This exercise follows a nanobody, a single-domain antibody of 120 residues, as it is edited against thioredoxin from the Terrabacteria group, a small redox protein whose active site carries a Trp-Cys-Gly-Pro-Cys motif. Both sequences are given here, and residues are numbered sequentially along each chain.

Target, thioredoxin: MEKEISSYEEFKEEIKEGTVLVDFYAIWCGPCQMLSPIIEEIANEHPEIKVLRVNTDKVQEAAAAYNIYSIPTLLYFKDGNLVDQSVGYRPKNSILAFLKIK
Starting nanobody: QVQLVESGGGLVQAGGSLRLSCAASGSTSNIEKMGWYRQAPGKQREVVATSLSGGTTTYADSVKGRFTISRDNDKNTVDLQMNNLKPEDTADYYCRAEKLVNGLGIVSYWGQGTQVTVSS

In silico complex, binder last:
Amino acid sequence: MEKEISSYEEFKEEIKEGTVLVDFYAIWCGPCQMLSPIIEEIANEHPEIKVLRVNTDKVQEAAAAYNIYSIPTLLYFKDGNLVDQSVGYRPKNSILAFLKIK
Amino acid sequence: QVQLVESGGGLVQAGGSLRLSCAASGSTSNIEKMGWYRQAPGKQREVVATSLSGGTTTYADSVKGRFTISRDNDKNTVDLQMNNLKPEDTADYYCRAEKLVNGLGIVSYWGQGTQVTVSS
Repeated sequence: MEKEISSYEEFKEEIKEGTVLVDFYAIWCGPCQMLSPIIEEIANEHPEIKVLRVNTDKVQEAAAAYNIYSIPTLLYFKDGNLVDQSVGYRPKNSILAFLKIK
Repeated sequence: QVQLVESGGGLVQAGGSLRLSCAASGSTSNIEKMGWYRQAPGKQREVVATSLSGGTTTYADSVKGRFTISRDNDKNTVDLQMNNLKPEDTADYYCRAEKLVNGLGIVSYWGQGTQVTVSS
């Protein structure tokens, strides 16, 4: 299930535990719009992954904290630790590989 | 690469006006968003106003009704008209451009900033 993050404080709490995928985006961003349905499919297929959406125009502190200078950007956390980062649009199979999912 | 050059900053008394200008040069095709951000001493950088290429604009609540952003897509400039300035508006003001690259992502570019000081 995807969750829209509304503050940097909420972002920090949500990434503390478990396997977390974060999608940094903006509403006007074409590549982000292409990625969004793919992330939704993955969230539905893999309930063990917590999927967070962060609108960089609304939650700028989170984007600044992780030096997000390009969108879309995916961050992958395990138990509060940033494991990997993916910049730009990618098709589903590439995102599954990034997440280490068969 | 996109280069951004700000101008128009300076010292002004409270209640006064300034106009900031930002010019983009270099590889300026597909700039989707331009905007103004500011950072006061000891504070985090914050958005002031933004303009999408299609004309949609946004403003921080603290500047609504006092500041006006305008953008010229042909000249690749974005200006910020600042009226009724307050000491709280004192900050370094930065221009930002966000450009679609290779159809796959939006990349941000920043200017070096221009200082605005509003004296009481």

The starting design sits over the active-site motif and the neighboring loop from Ile68 to Pro72 of the target. Much of the contact gathers on the target's Trp28, which is touched by the binder's Glu32 and Lys33 in CDR1, Leu52 in CDR2, and Glu98 and Ile106 in CDR3. Lys33 also forms a salt bridge with the target's Asp57, while Glu98 places a second negative charge near that same aspartate. Further along CDR3, Leu100 rests on Pro31, Leu104 packs on Tyr89 and pairs with it backbone to backbone, and Ile106 and Ser108 make backbone pairings with Ile71 and Tyr69. From the framework, Gln44 lies against Glu61.

Everything here is computed, not measured: a structure prediction model builds each complex, and its scoring of the interface decides each effect on binding. Each mutant is compared with the incumbent, the best design so far, and an edit is kept only if it takes that place.

What happens if Ile106, in CDR3, becomes valine, with Ile106Val?

Prediction: the edit is strongly disfavored by the calculation, and the incumbent stays. In the incumbent, Ile106 packs on the target's Trp28, Cys29 and Ile71, and its backbone bonds to Ser70 and Ile71. With valine, the model finds no placement it trusts, so there are no new contacts to read. Valine is just as greasy but smaller, so it may fill this spot less completely.

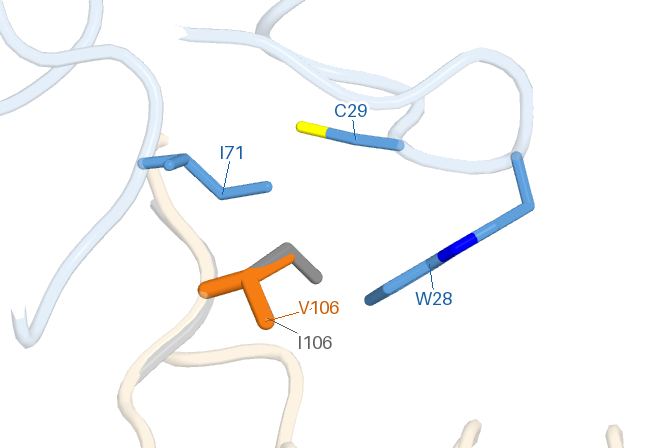
Ile106Val, with the old side chain gray, the new one orange, and target residues Trp28, Cys29 and Ile71 blue. These views use one predicted model apiece and draw its polar contacts as dashes; the discussion ignores those that don't recur across predictions.

At the same position, what does a long, charged side chain do, with Ile106Lys?

Prediction: binding is predicted to be much weaker, and the edit is dropped. The isoleucine's contacts with Trp28, Cys29 and Ile71 are again the ones at stake, and again no reliable pose comes back. A likely reason is that a positive charge is poorly suited to a place where a nonpolar side chain had been packed.

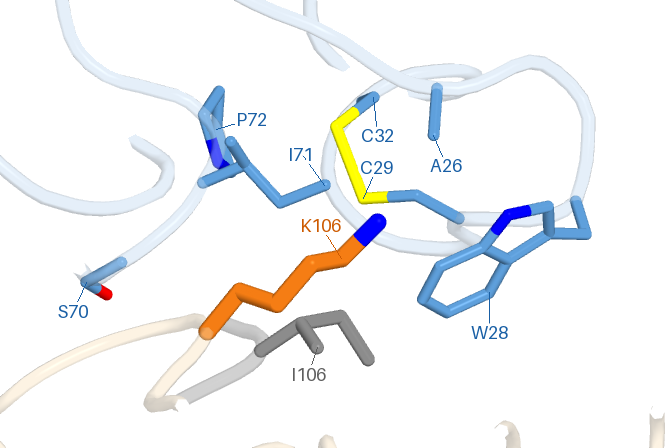
Ile106Lys laid onto the earlier design's pose, near target residues including Trp28, Cys29, Ser70 and Ile71.

Leu100 touches the target at Pro31. Can arginine replace it, as Leu100Arg?

Prediction: this mutant is expected to bind far more weakly than the incumbent, which is unchanged. Leucine offers Pro31 a compact, nonpolar partner. The arginine version has no dependable pose, so its own contacts are unknown. Arginine is longer and charged, and probably gives proline a less fitting neighbor.

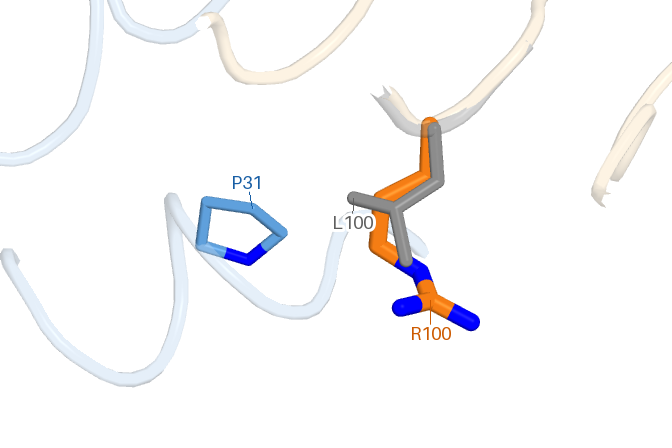
Leu100Arg laid onto the earlier design's pose, beside the target's Pro31.

Ser108, near the end of CDR3, pairs with the target's Tyr69 backbone to backbone. What if the residue is lysine, Ser108Lys?

Prediction: the edit is predicted to impair binding severely, and serine stays. Lysine has a backbone that could in principle make the same pairing, yet the model cannot settle on a pose for this mutant. The bulk and charge added beside Tyr69 may be what the site tolerates badly.

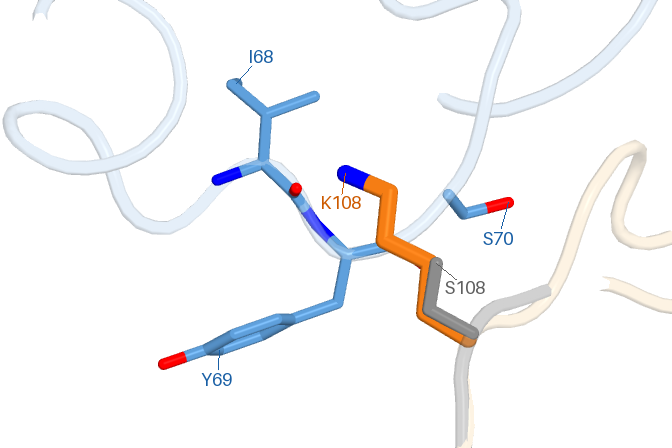
Ser108Lys laid onto the earlier design's pose, near the target's Ile68, Tyr69 and Ser70.

Glu98 packs on Trp28 but holds its negative charge close to the target's Asp57. What follows from Glu98Trp?

Prediction: predicted affinity is much higher, and this mutant becomes the new incumbent. Tryptophan still packs on Trp28, and the like charge near Asp57 is gone. The gain plausibly comes from exchanging a repelling charge for a broad aromatic surface, though this single edit cannot separate the two effects.

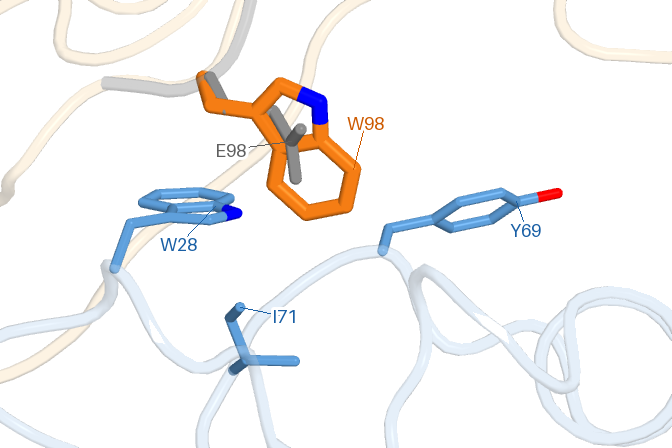
Glu98Trp, with the target's Trp28, Tyr69 and Ile71.

With Trp98 in place, consider another CDR3 residue, Gly105, which only grazes Pro31, Ile71 and Pro72. What does Gly105Pro do?

Prediction: the calculation strongly disfavors it, so glycine remains. Proline makes only glancing contacts too, now with Pro31, Ile71, Val87 and Gly88, and the backbone hydrogen bond from Ile106 to Ser70 disappears. Glycine is the most flexible residue and proline the most rigid, so the loop may no longer settle as well.

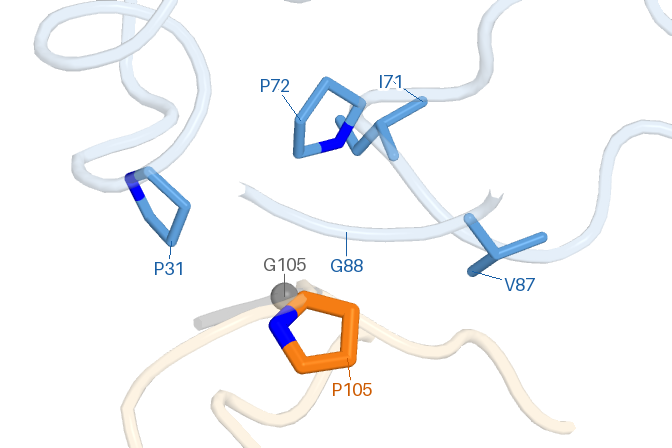
Gly105Pro, with the target's Pro31, Ile71, Pro72, Val87 and Gly88.

Leucine has the same atoms as isoleucine, branched differently. Is Ile106Leu an acceptable swap?

Prediction: binding is predicted to be weaker, and isoleucine is retained. Leucine keeps Trp28, Cys29 and Ile71, adds Pro31, and preserves the backbone pairing with Ile71, but the backbone bond to Ser70 is lost. Elsewhere, Gln44 gains a hydrogen bond to Glu61 and Val107 reaches Ser70, while Glu32 leaves Trp28 and Leu104 stops packing on Tyr89. Since size and polarity barely change, side-chain shape is the likeliest cause.

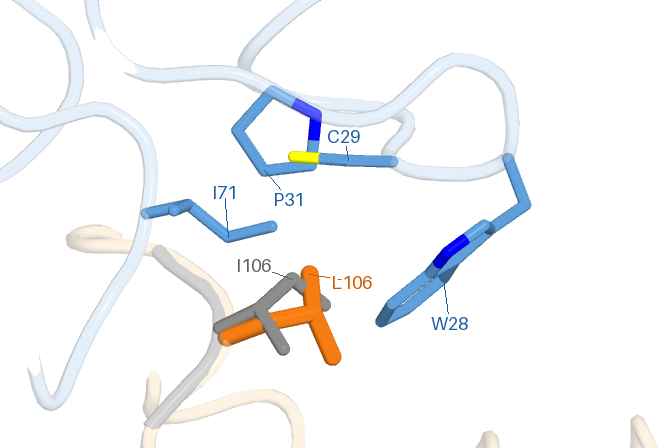
Ile106Leu, with the target's Trp28, Cys29, Pro31 and Ile71.

Leu52 is the CDR2 residue resting on Trp28. What does trimming it achieve, with Leu52Val?

Prediction: the edit is predicted to impair binding, and the incumbent holds. Valine still packs on Trp28, so the contact survives in name. Being smaller, it probably covers less of the tryptophan.

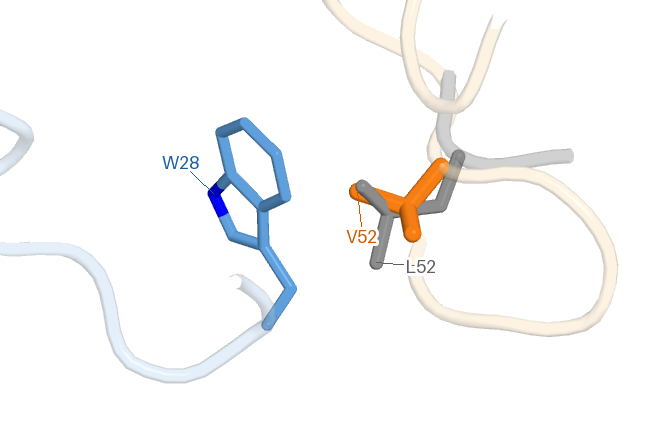
Leu52Val, beside the target's Trp28.

Now the opposite direction at that position: what does an aromatic ring do, with Leu52Tyr?

Prediction: predicted binding is much weaker, and leucine stays. Tyrosine also packs on Trp28, but Glu32 of the binder loses its own contact there. The larger side chain may be crowding its neighbor on the same tryptophan.

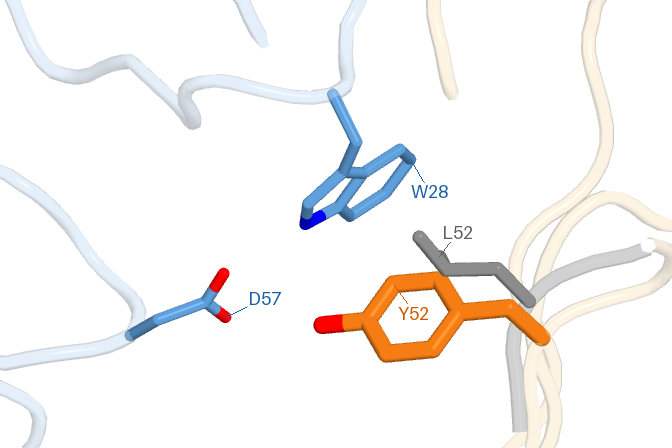
Leu52Tyr, with the target's Trp28 and Asp57.

Glu32 itself, in CDR1, lies against Trp28. Would an aromatic residue serve there, as Glu32Phe?

Prediction: the mutant is expected to bind much more weakly, and the edit is not kept. On chemistry alone, phenylalanine looks like a reasonable partner for a tryptophan, yet the model returns no pose it is sure of. With no new contacts to compare, the cause of the loss stays open.

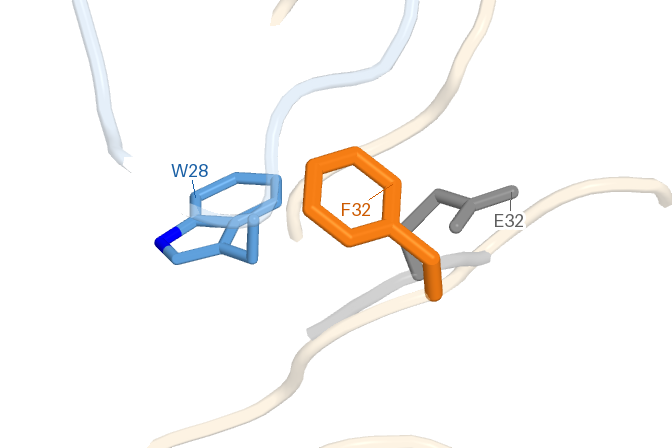
Glu32Phe laid onto the earlier design's pose, beside the target's Trp28.

Arg96, at the start of CDR3, merely skims the target's Ile68 and Tyr69. Does Arg96Thr matter?

Prediction: predicted affinity is essentially unchanged, and the incumbent is kept. Threonine has no lasting contact with the target. Around it, Trp98 comes to pack on Tyr69 and Val107 on Ser70, while Ile106 gives up its backbone bond to Ser70. These gains and losses may roughly cancel, which would fit a position that carries little of the interface.

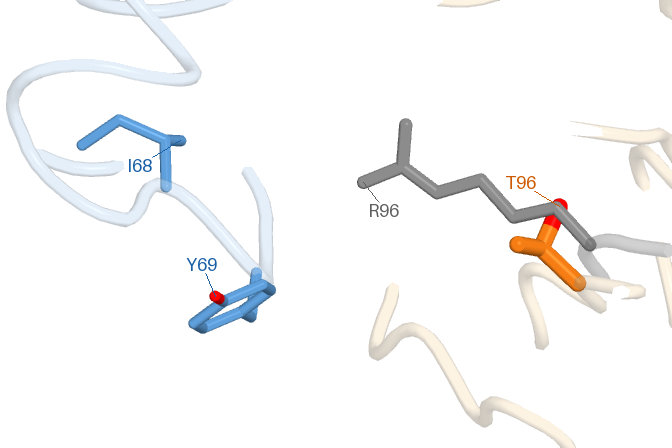
Arg96Thr, near the target's Ile68 and Tyr69.

Back in CDR2, is isoleucine a fair stand-in for leucine, with Leu52Ile?

Prediction: the calculation disfavors the edit, and Leu52 remains. Isoleucine packs on Trp28 just as leucine does, with no other change in contacts. The two match in size and greasiness, so the difference probably lies in how the side chain's shape meets the tryptophan.

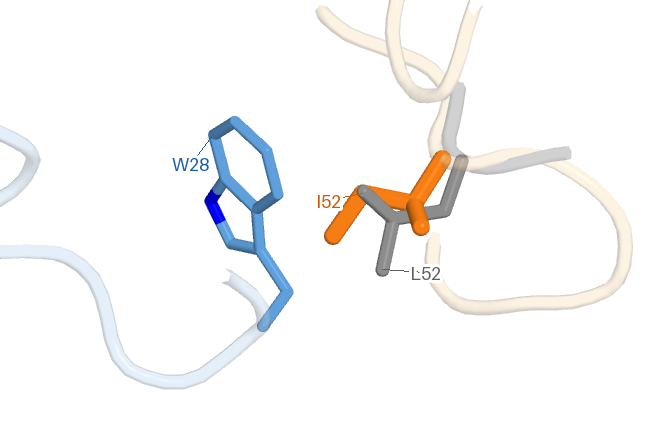
Leu52Ile, beside the target's Trp28.

Lys33 does two jobs, packing on Trp28 and forming a salt bridge with Asp57. What if its charge is removed, as Lys33Gln?

Prediction: binding is predicted to be far weaker, and lysine is retained. Glutamine still packs on Trp28 but cannot make the salt bridge. Gln44 gains packing and a hydrogen bond at Glu61, and Trp98 touches Ser70, but Val47 leaves Gln60 and Ile106 leaves Ile71. Loss of the positive charge opposite Asp57 is the most direct explanation.

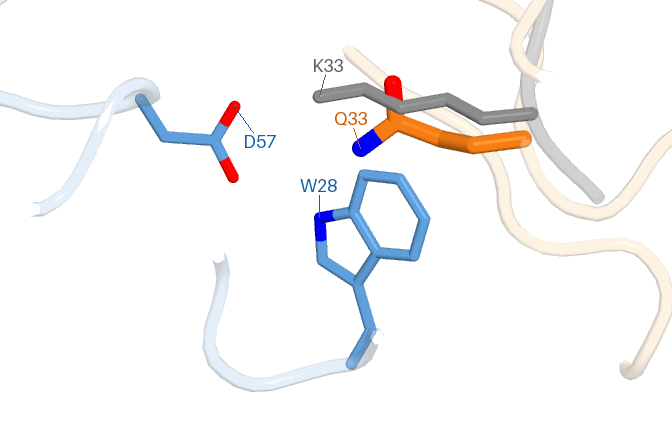
Lys33Gln, with the target's Trp28 and Asp57.

In the incumbent, Ser108 pairs with Tyr69 through its backbone, and its side chain also hydrogen bonds to the backbone of Tyr69. What does Ser108Ile change?

Prediction: the mutant is predicted to bind more weakly, so serine stays. Isoleucine keeps the backbone pairing and packs on Tyr69, but it has no polar group to replace the side-chain hydrogen bond. Val47 also drops its contact with Gln60. The missing polar group seems the likelier cause.

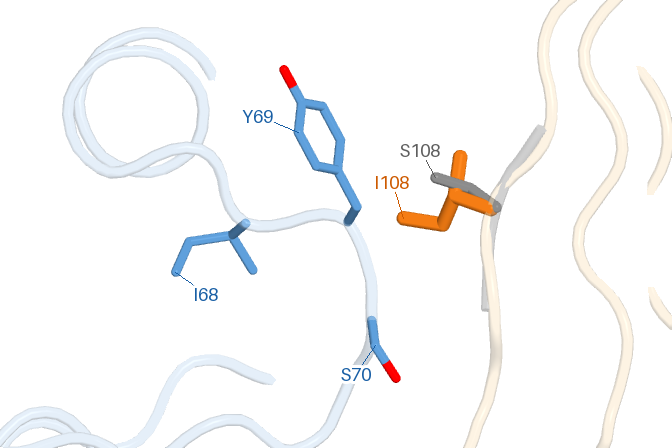
Ser108Ile, near the target's Ile68, Tyr69 and Ser70.

Gly105 again, this time with an acidic side chain: what does Gly105Glu do?

Prediction: the edit is favored by the calculation, and the new incumbent carries both Glu98Trp and Gly105Glu. Where glycine only grazed the target, glutamate forms a hydrogen bond with Ser70. Ile106 loses its backbone bond to the same serine, so one link to Ser70 replaces another. The improvement may come from giving this position a polar contact of its own.

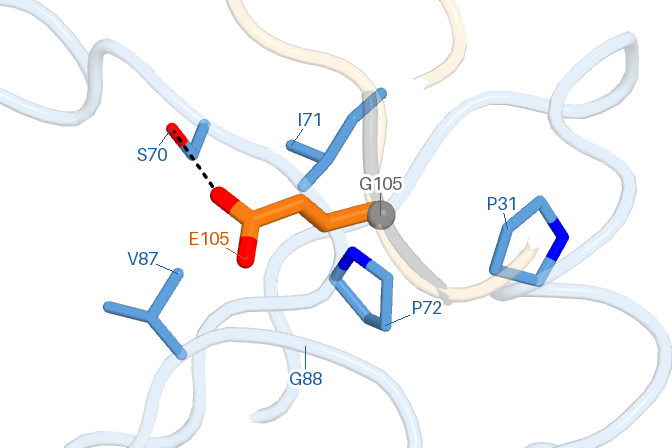
Gly105Glu, with the target's Pro31, Ser70, Ile71, Pro72, Val87 and Gly88.

The setting around Ile106 is now different, with Glu105 beside it. How does Ile106Lys fare here?

Prediction: predicted binding is much weaker, and isoleucine remains. Ile106 still packs on Trp28, Cys29 and Ile71 in the incumbent, and the lysine mutant once more lacks a trustworthy pose. A negatively charged neighbor does not rescue it, which again suggests that the spot suits a nonpolar side chain.

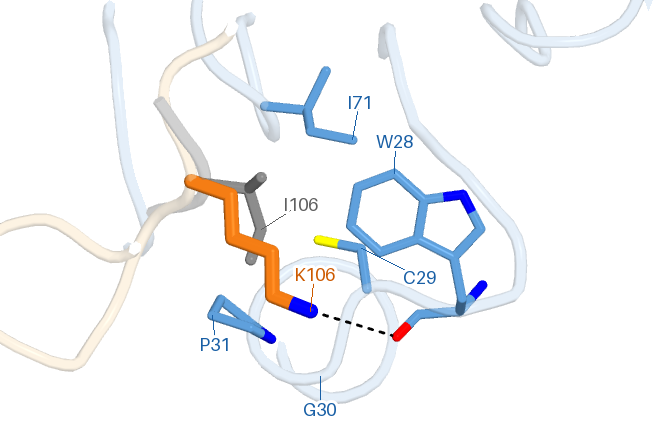
Ile106Lys, with the target's Trp28, Cys29, Gly30, Pro31 and Ile71.

If the position wants a nonpolar group, would a much larger one do, as Ile106Trp?

Prediction: the edit is strongly disfavored, and the incumbent is unchanged. Tryptophan packs on Trp28, Cys29 and Pro31 and keeps the backbone pairing with Ile71, but no longer packs on Ile71. The surroundings shift: Lys33 loses its salt bridge, Leu52 leaves Trp28, and Val47 leaves Gln60. New contacts from Tyr37 to Asp57, Arg45 to Gln60 and Trp98 to Ile71 do not make up for this in the calculation. The side chain is probably too big for the space.

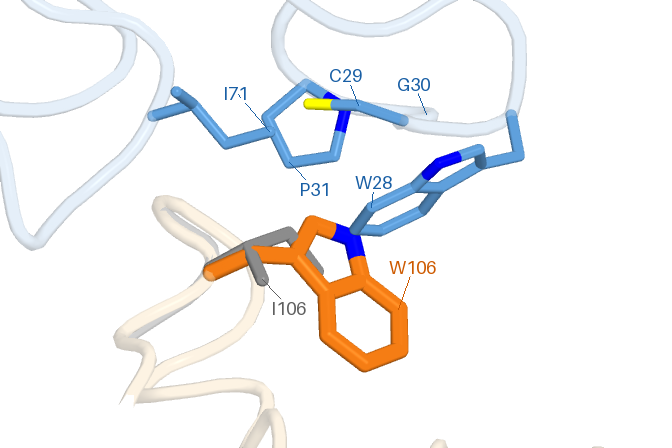
Ile106Trp, with the target's Trp28, Cys29, Gly30, Pro31 and Ile71.

At the lightly engaged Arg96, what does a large aromatic do, with Arg96Phe?

Prediction: predicted affinity is lower, and arginine stays. Phenylalanine makes no lasting contact with the target, although Trp98 now also packs on Tyr69, Ser70 and Ile71. Those added contacts would suggest a gain, so the contacts do not account for this result.

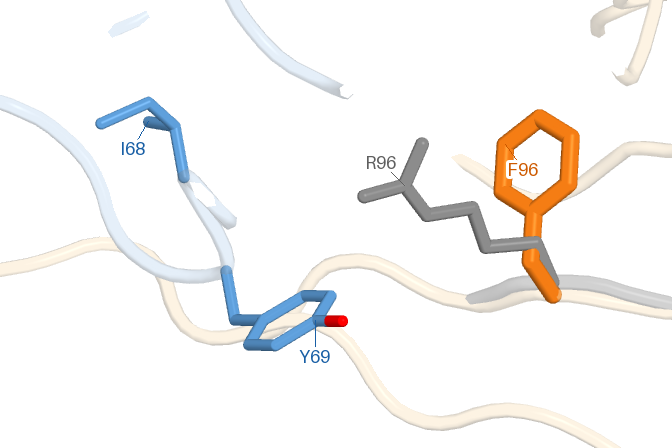
Arg96Phe, near the target's Ile68 and Tyr69.

Can an aromatic ring take over from Lys33 beside Trp28, as Lys33Phe?

Prediction: the mutant is predicted to bind far more weakly, and lysine stays. The binder adopts a different pose, in which Phe33 packs on the target's Gly30 and Gln33, and the contacts with Trp28 and Asp57 are gone. Phenylalanine has no charge to offer Asp57, which may be why the original arrangement is not held.

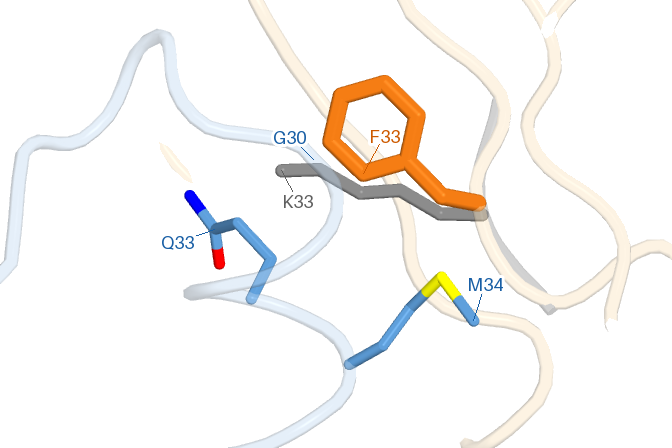
Lys33Phe, with the old binder laid onto the new pose, near the target's Gly30, Gln33 and Met34.

The best design overall is therefore the starting nanobody with two edits, Glu98Trp and Gly105Glu. It is predicted to bind much more tightly than the start, and the model is confident in its interface.

Final design: QVQLVESGGGLVQAGGSLRLSCAASGSTSNIEKMGWYRQAPGKQREVVATSLSGGTTTYADSVKGRFTISRDNDKNTVDLQMNNLKPEDTADYYCRAWKLVNGLEIVSYWGQGTQVTVSS

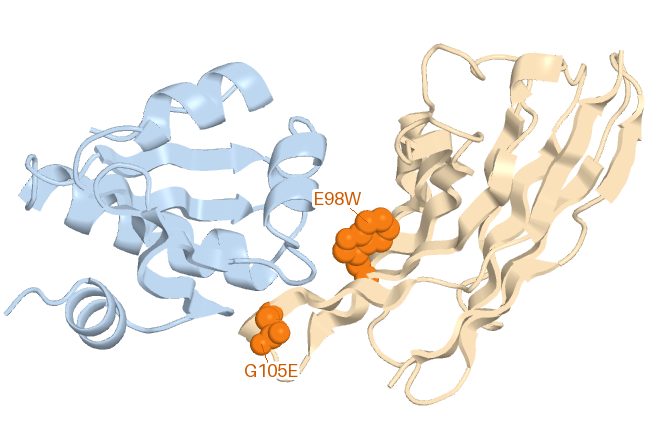
The whole final complex, with the target pale blue, the binder pale orange, and the side chains that differ from the start as orange spheres.

What do the predictions favor against this face of thioredoxin? The center is the target's Trp28, and they favor a binder that surrounds that residue with well-fitted side chains. Position 98 favors tryptophan over glutamate, which put a negative charge near Asp57. Position 33 favors lysine, whose charge answers Asp57; neither glutamine nor phenylalanine replaces it. Position 52 favors leucine, since valine, isoleucine and tyrosine all keep the Trp28 contact and still do worse. Position 32 favors glutamate over phenylalanine, for reasons the contacts leave open.

Position 106 is the most exacting of those tested. It favors isoleucine, and smaller, larger, charged and differently branched side chains all lose. Position 100 favors a nonpolar leucine against Pro31, at least over arginine. Position 108 favors small, polar serine beside Tyr69. Position 105 has room for a glutamate that reaches Ser70, but not for a rigid proline. Position 96 matters less: threonine is neutral there, though phenylalanine costs something. Leu104 keeps its contacts with Tyr89 in the final design, but no edit tests it.

The things to avoid are negative charge near Asp57, positive charge where Ile106 or Leu100 packs, and bulk at positions 52 and 106. Contacts alone are also an unsafe guide, because several mutants keep or gain them and are still predicted to bind more weakly.